Ribosome-binding factor A is a bacterial protein that helps the small ribosomal subunit mature, and the target here came from Buchnera aphidicola. The site combined a largely polar helix near the N-terminus, neighboring strands and loops, and hydrophobic side chains near the C-terminus. A 70-residue minibinder lay across it with two helices.

Target sequence: MLKNFNRAERLGHCFQKELSYILYHNIHDPRLFHKGTITNVSVSRDFKYGKVFIILWSLQNKKKISQYLKILQNASGFISFLLGKRISLRILPKLFFFHDSSFLEGEKISLILKKK

Starting binder: MEGLSPSERLDVIHYTTIRALLALLQRLEKEAEENPERKEELEKQIDMVGQIFHFLVQGYKDMKYAMAQQ

Co-folded model of the target and the binder:
């Protein structure tokens, strides 16, 4: 496995940082403003697509979570435009937003400790 | 935590801390919904704790990325 295979990983880390800044500072819609935190971004190997995973601070109702993600997805073109300006991308990525529920269930901690 | 790698110890500490902060945020939001007269005050508290949550996630991702580059 070559290190060039990790270019998508490096871009994913960069996207996570830059999209976090955009979401926190540039998105002023009160339905989106300060409601969650981006925990991970997975970028496709061709760099054209990004899966963005978000923890929501207090929205635990599935209907409200779905509404938040729909509003965010509808803004994805604008968010991608801002991302491209911040890191000078030649091709604006398509962004898809998903809820990250892994922290609420404690499964990751249990799996780590179970290795013992 | 005996036998865990440094990266695994970081994971346990991070996830434990983040779950505690998430529980606090959920309680504050519930209080704001139940006490409309205090909503503005509680939303400021939610924003403050949320900022801490945000920075902790960023720091964790940076540390994990740096570890992966070694």

All structures and effects on binding described here came from computational prediction, not from experiments. Each mutant was built on and compared with the current lead, initially the starting binder.

## Mutant 1: E29R

Binder Glu29, in helix 1, rested against target Ser58. Reversing its charge with E29R left predicted binding essentially unchanged. The arginine hydrogen-bonded to Ser58, while binder Gln26 lost contact with target Gln60. An uncharged serine could plausibly accommodate either charge. The swap was not kept.

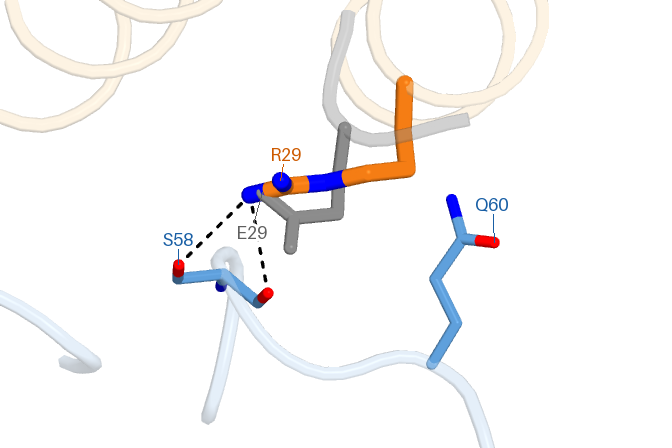
E29R is shown near target Ser58 and Gln60, with the old side chain gray, the new one orange and target residues blue. These views use one predicted model apiece and draw its polar contacts as dashes; only those that persist from model to model count as bonds in the text.

## Mutant 2: Y15H

Y15H replaced a helix 1 tyrosine that touched target Phe103, Lys108, Ile109 and Ile112. The swap was predicted to be tolerated but was not adopted. The smaller histidine ring reached all of these except Ile112, which apparently sufficed.

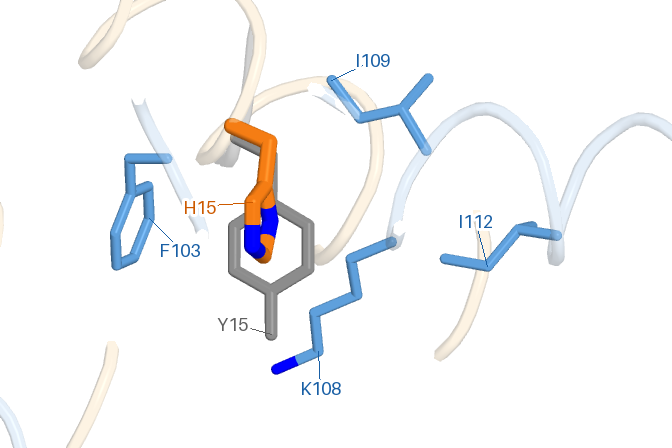
Y15H is shown with target Phe103, Lys108, Ile109 and Ile112.

## Mutant 3: E33M

Binder Glu33, in helix 1, had no stable partner on the target. With E33M, predicted affinity stayed about the same, and the current lead stood. Methionine found no partner either, so its greater hydrophobicity probably had nothing to act on.

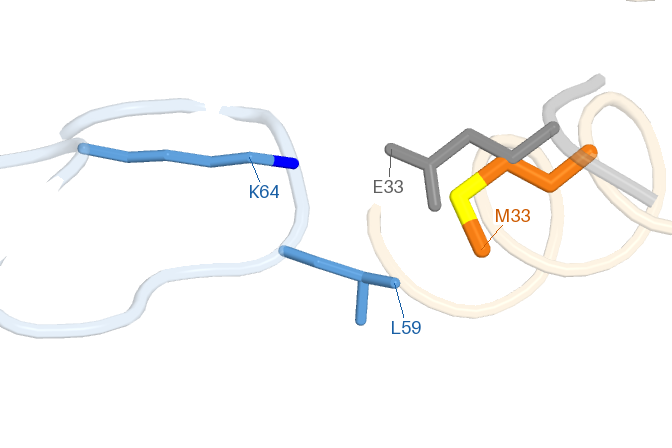
E33M is shown with target Leu59 and Lys64.

## Mutant 4: G3R

G3R added a long, charged side chain to the binder's N-terminal loop, where glycine had grazed target Lys116. The calculation showed no real preference, and glycine was retained. Although a few contacts shifted elsewhere, the arginine made no lasting contact and presumably faced solvent.

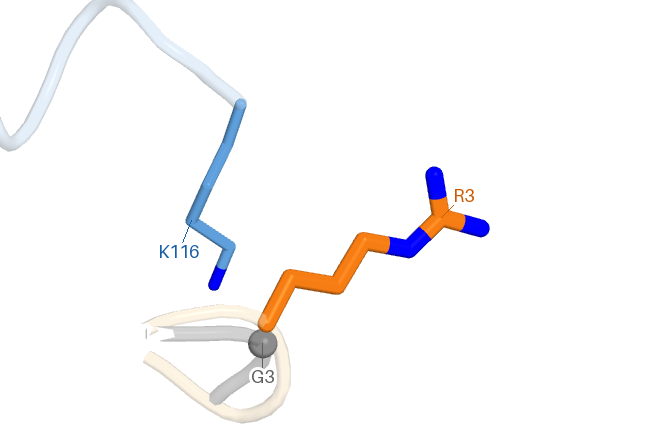
G3R is shown with target Lys116.

## Mutant 5: R38E/Q58L/Y65R

This mutant altered binder Arg38, a loop residue outside the interface, and two residues of helix 2. Of these, Gln58 hydrogen-bonded to target Ser20, and Tyr65 lay against target Arg10 and His13. Predicted binding was reduced, and the swaps were discarded.

Leucine touched target Gln16 and Lys17 but could not supply the hydrogen bond. The new arginine kept His13 and lost Arg10, perhaps through charge repulsion. Either loss could have contributed.

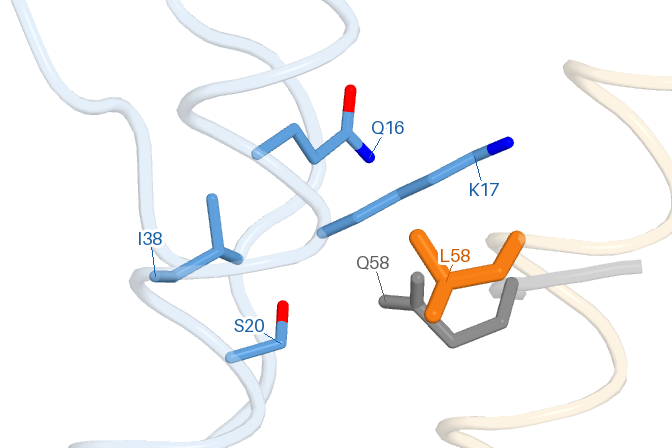
Q58L is shown among target Gln16, Lys17, Ser20 and Ile38.

## Mutant 6: T16D/L25E/Q58M

In binder helix 1, Thr16 brushed target Ile109 and Leu25 leaned on target Trp57. T16D/L25E/Q58M made both acidic and also replaced the glutamine bonded to target Ser20. Predicted affinity was far lower, so the current lead remained.

The binder shifted on the target. Its aspartate formed a salt bridge with target Lys114, its new glutamate scarcely reached Trp57, and methionine met Ser20 without a hydrogen bond. Binder Glu8 also lost its salt bridge to target Lys115. The new charge pair may have encouraged a poorer placement, although no single swap could be blamed.

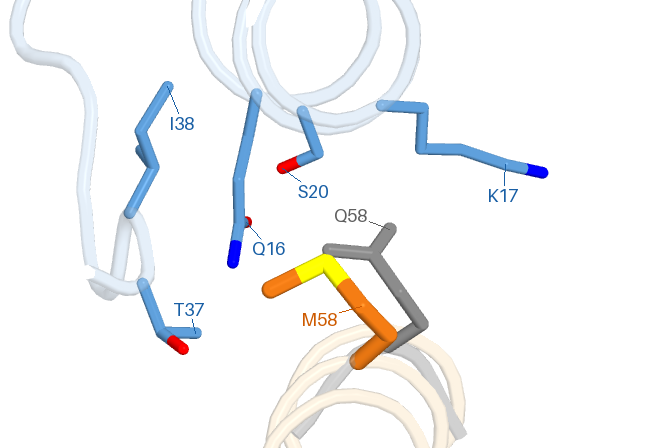
Q58M is shown with target Gln16, Lys17, Ser20, Thr37 and Ile38.

## Mutant 7: E2I/Y15F/L22K

Binder loop residue Glu2 made a backbone hydrogen bond to target Lys116. In helix 1, Tyr15 lay on the target's C-terminal patch, and Leu22 sat against target Ile55, Trp57 and Leu104. Swapping all three was predicted to be damaging, and none was kept.

Isoleucine only skimmed Lys116, phenylalanine retained just target Ile109, and lysine lay against target Phe103 and Leu104. A charge in such nonpolar surroundings was a plausible cost, though it was not tested alone.

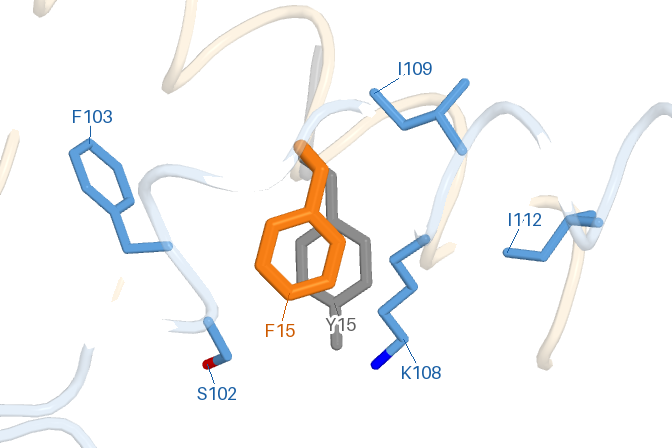
Y15F is shown with target Ser102, Phe103, Lys108, Ile109 and Ile112.

## Mutant 8: E8D

E8D shortened the helix 1 glutamate that paired with target Lys115. Predicted binding was about the same, and the swap was set aside. Aspartate preserved the salt bridge and touched target Ile112, suggesting that either acid could serve.

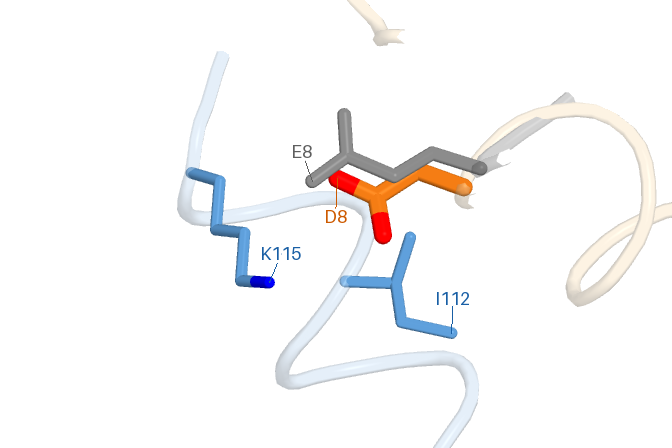
E8D is shown beside target Ile112 and Lys115.

## Mutant 9: I18E/G50S/D62E

Binder Ile18, in helix 1, contacted target Phe103. In helix 2, Gly50 lay just within reach of target Trp57, while Asp62 bonded to target His13 and Lys17. The three swaps together were predicted to be tolerated, without displacing the current lead.

Binder Glu18 lost Phe103, but Ser50 settled against Trp57, and Glu62 preserved both the hydrogen bond and the salt bridge. Gains and losses may have cancelled.

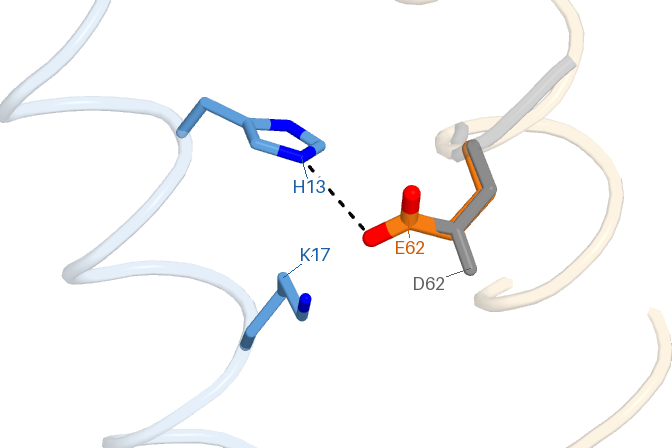
D62E is shown with target His13 and Lys17.

## Mutant 10: G50R/F53M/Y65F

All three swaps fell in binder helix 2. Gly50 grazed target Trp57, Phe53 touched target Thr37, Ile55 and Trp57, and Tyr65 met target Arg10 and His13. The combination was favored by the calculation and became the current lead.

Arginine lay along Trp57 and hydrogen-bonded to target Ser58, despite approaching the like charge of target Lys35. Methionine kept only Trp57, while phenylalanine retained both of the tyrosine's partners. Filling the space beside Trp57 may have helped, but the credit belonged to the set.

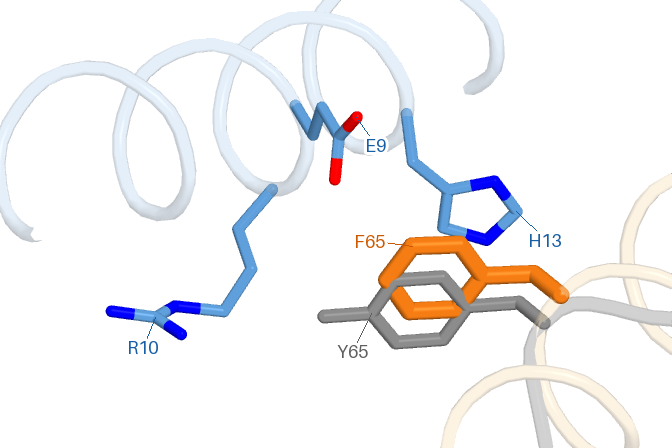
Y65F is shown with target Glu9, Arg10 and His13.

## Mutant 11: H14F

Binder His14, in helix 1, rested on target Phe103. Predicted binding was improved by H14F, which was carried forward. The new ring also met Phe103, while binder Tyr15 traded packing against that residue for a hydrogen bond to its backbone, and binder Ile18 gained target Leu104. A nonpolar ring probably suited this aromatic neighbor better than histidine, which is costlier to remove from water.

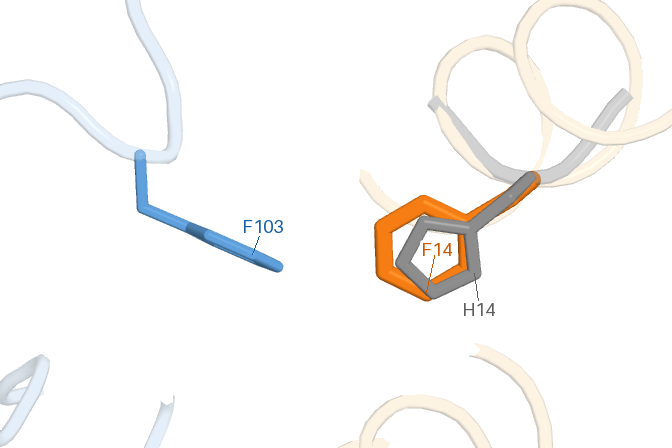
H14F is shown beside target Phe103.

## Mutant 12: Y15F

Y15F, now made alone, removed the hydroxyl from a residue that bonded to the backbone of target Phe103 and touched target Lys108 and Ile109. Predicted affinity hardly moved, and tyrosine stayed. Phenylalanine instead nestled against target Phe103 and Leu104, so nonpolar contact may have compensated for the missing bond.

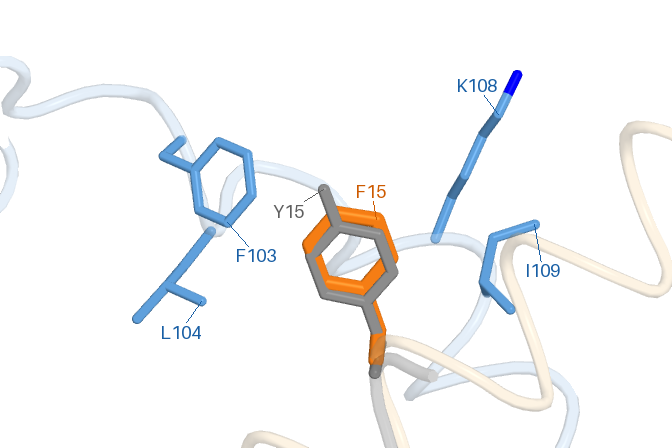
Y15F is shown with target Phe103, Leu104, Lys108 and Ile109.

## Mutant 13: F14N/Q51R/M53F

Before these swaps, binder Phe14 contacted target Phe103. In helix 2, Gln51 hydrogen-bonded to target Tyr24 and touched target His34, and Met53 met target Trp57. The mutant was disfavored by the calculation and dropped.

Asparagine and arginine made only glancing contact with Phe103 and Tyr24, respectively. The restored binder Phe53 regained its original partners, so the losses at the other two positions seemed the likelier cause.

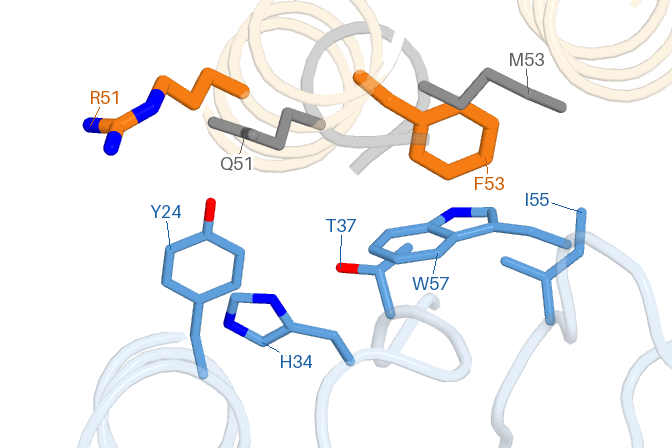
Q51R/M53F is shown with target Tyr24, His34, Thr37, Ile55 and Trp57.

## Mutant 14: L4F/R19L/L22I

Binder loop residue Leu4 touched target Ile112 and Lys116. In helix 1, Arg19 bonded to the backbone of target Glu105 and contacted target Gly106 and Ile109, while Leu22 now only brushed target Trp57 and Leu104. Replacing all three left predicted binding unchanged, and the current lead was retained.

Phenylalanine moved to target Lys115, leucine kept only Ile109, and isoleucine fitted more closely against Trp57 and Leu104. That closer fit may have offset the lost hydrogen bond.

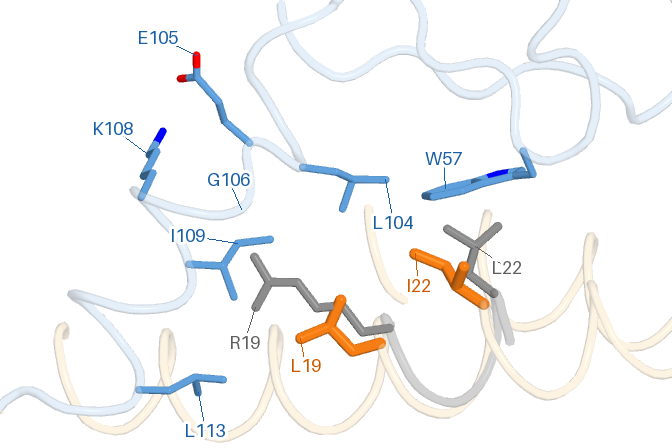
R19L/L22I is shown with target residues including Trp57, Leu104, Glu105, Gly106 and Ile109.

## Mutant 15: K39R

K39R exchanged one positive side chain for another at a helix 2 position away from the target. It was predicted to be tolerated but was not kept. Arginine likewise found no partner, and the few contacts lost elsewhere had no evident cost.

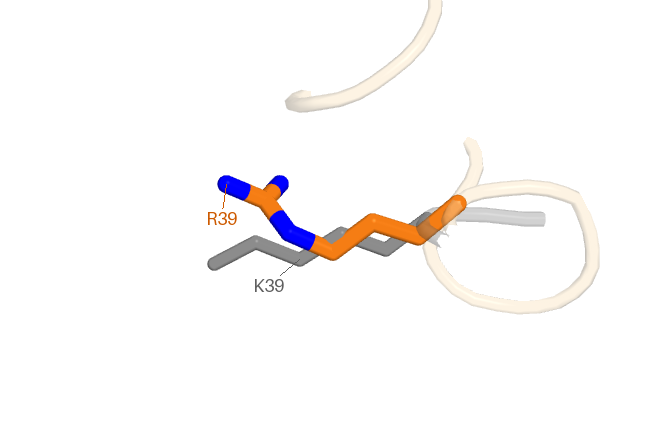
K39R is shown with no target residue close enough to draw.

## Mutant 16: L25D

By this stage, binder Leu25 made only marginal contact with target Trp57 and Ser58. L25D was predicted to be advantageous and joined the current lead.

Aspartate itself merely grazed Ser58, so its own contacts did not explain the gain. Elsewhere, binder Leu22 closed onto target Trp57 and Leu104, and binder Gln58 gained a hydrogen bond to target Thr37. Other contacts disappeared, including the bond from binder Arg50 to Ser58. The benefit may have come from a subtle resettling of the helices.

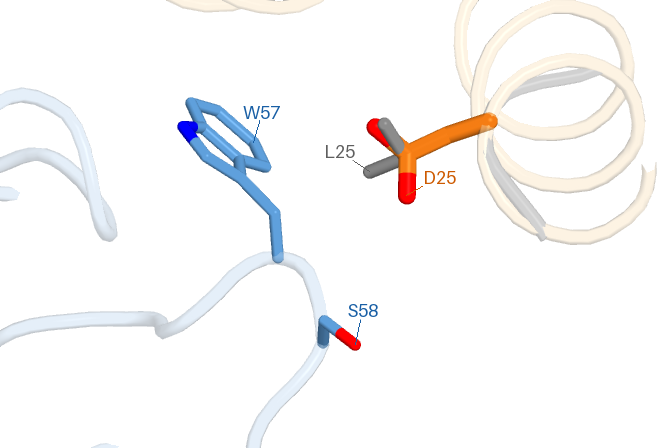
L25D is shown near target Trp57 and Ser58.

## Mutant 17: E2S/R50Q/F65R

Binder Glu2 now lacked a stable partner, Arg50 lay on target Trp57 near target Lys35, and Phe65 touched target Phe5 and His13. With E2S/R50Q/F65R, predicted binding was greatly reduced, and the mutant was rejected.

Serine hardly reached target Lys116, while glutamine kept Trp57 and bonded to target Ser58. Binder Arg65 kept His13 and bonded to target Gln16 but lost Phe5. As in mutant 5, removing this binder ring was a plausible cause, although other swaps accompanied it both times.

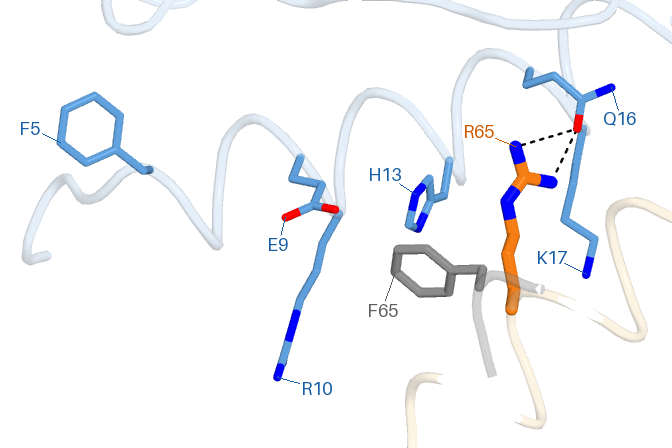
F65R is shown with target Phe5, Glu9, Arg10, His13, Gln16 and Lys17.

## Mutant 18: H54Y

Binder His54, in helix 2, touched target Ser20 and Tyr24 and hydrogen-bonded to target Thr37. H54Y made little difference to predicted affinity and was not adopted. Tyrosine kept Ser20 and Tyr24 but lost Thr37. A regained salt bridge between binder Asp62 and target Lys17 may have helped balance this.

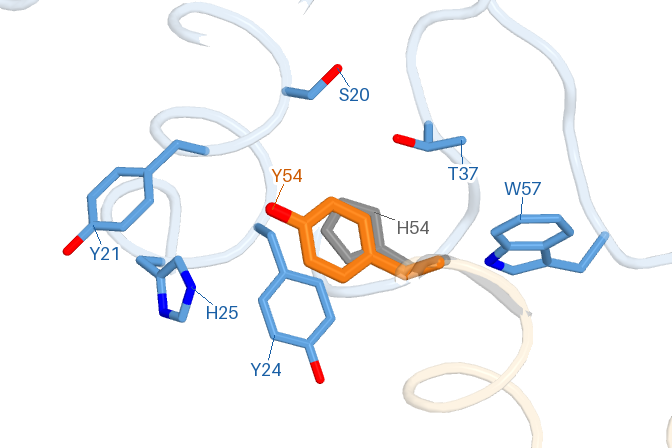
H54Y is shown with target residues including Ser20, Tyr24 and Thr37.

## The final design and the target's preferences

The best design was mutant 16, carrying H14F/L25D/G50R/F53M/Y65F. Its predicted binding was greatly improved over the start, and its interface was modelled with confidence.

Final binder: MEGLSPSERLDVIFYTTIRALLALDQRLEKEAEENPERKEELEKQIDMVRQIMHFLVQGYKDMKFAMAQQ

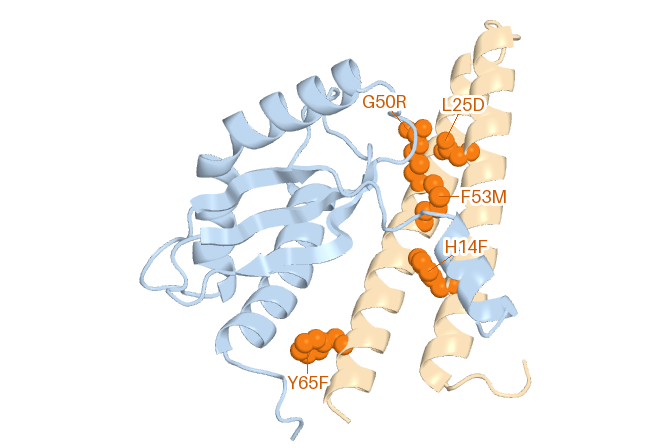
The final complex is shown with the target pale blue, the binder pale orange and side chains that differ from the start as orange spheres.

On binder helix 1, the predictions favored nonpolar cover for the target's C-terminal patch, most clearly Phe14 against target Phe103. Binder Ile18 and Leu22 covered target Leu104, and position 15 accepted tyrosine, histidine or phenylalanine. Binder Arg19 bonded to the target backbone but was replaceable in one combination. At peripheral position 25, aspartate was preferred to leucine, although glutamate had appeared in a strongly disfavored triple mutant.

On helix 2, the favored set placed binder Arg50 and Met53 against target Trp57, and Phe65 against target Phe5 and His13. Between them lay polar binder side chains able to form hydrogen bonds: His54 to target Thr37, Gln58 to target Gln16, Ser20 and Thr37, Lys61 to the backbone of target Thr39, and Asp62 to target His13.

The predictions argued against arginine at binder position 65 or 51, nonpolar replacements for Gln58, lysine at 22 and asparagine at 14, though each warning rested on combined swaps. Overall, they favored rings against the target's exposed aromatic residues, with hydrogen-bonding side chains preserved across the polar surface between them.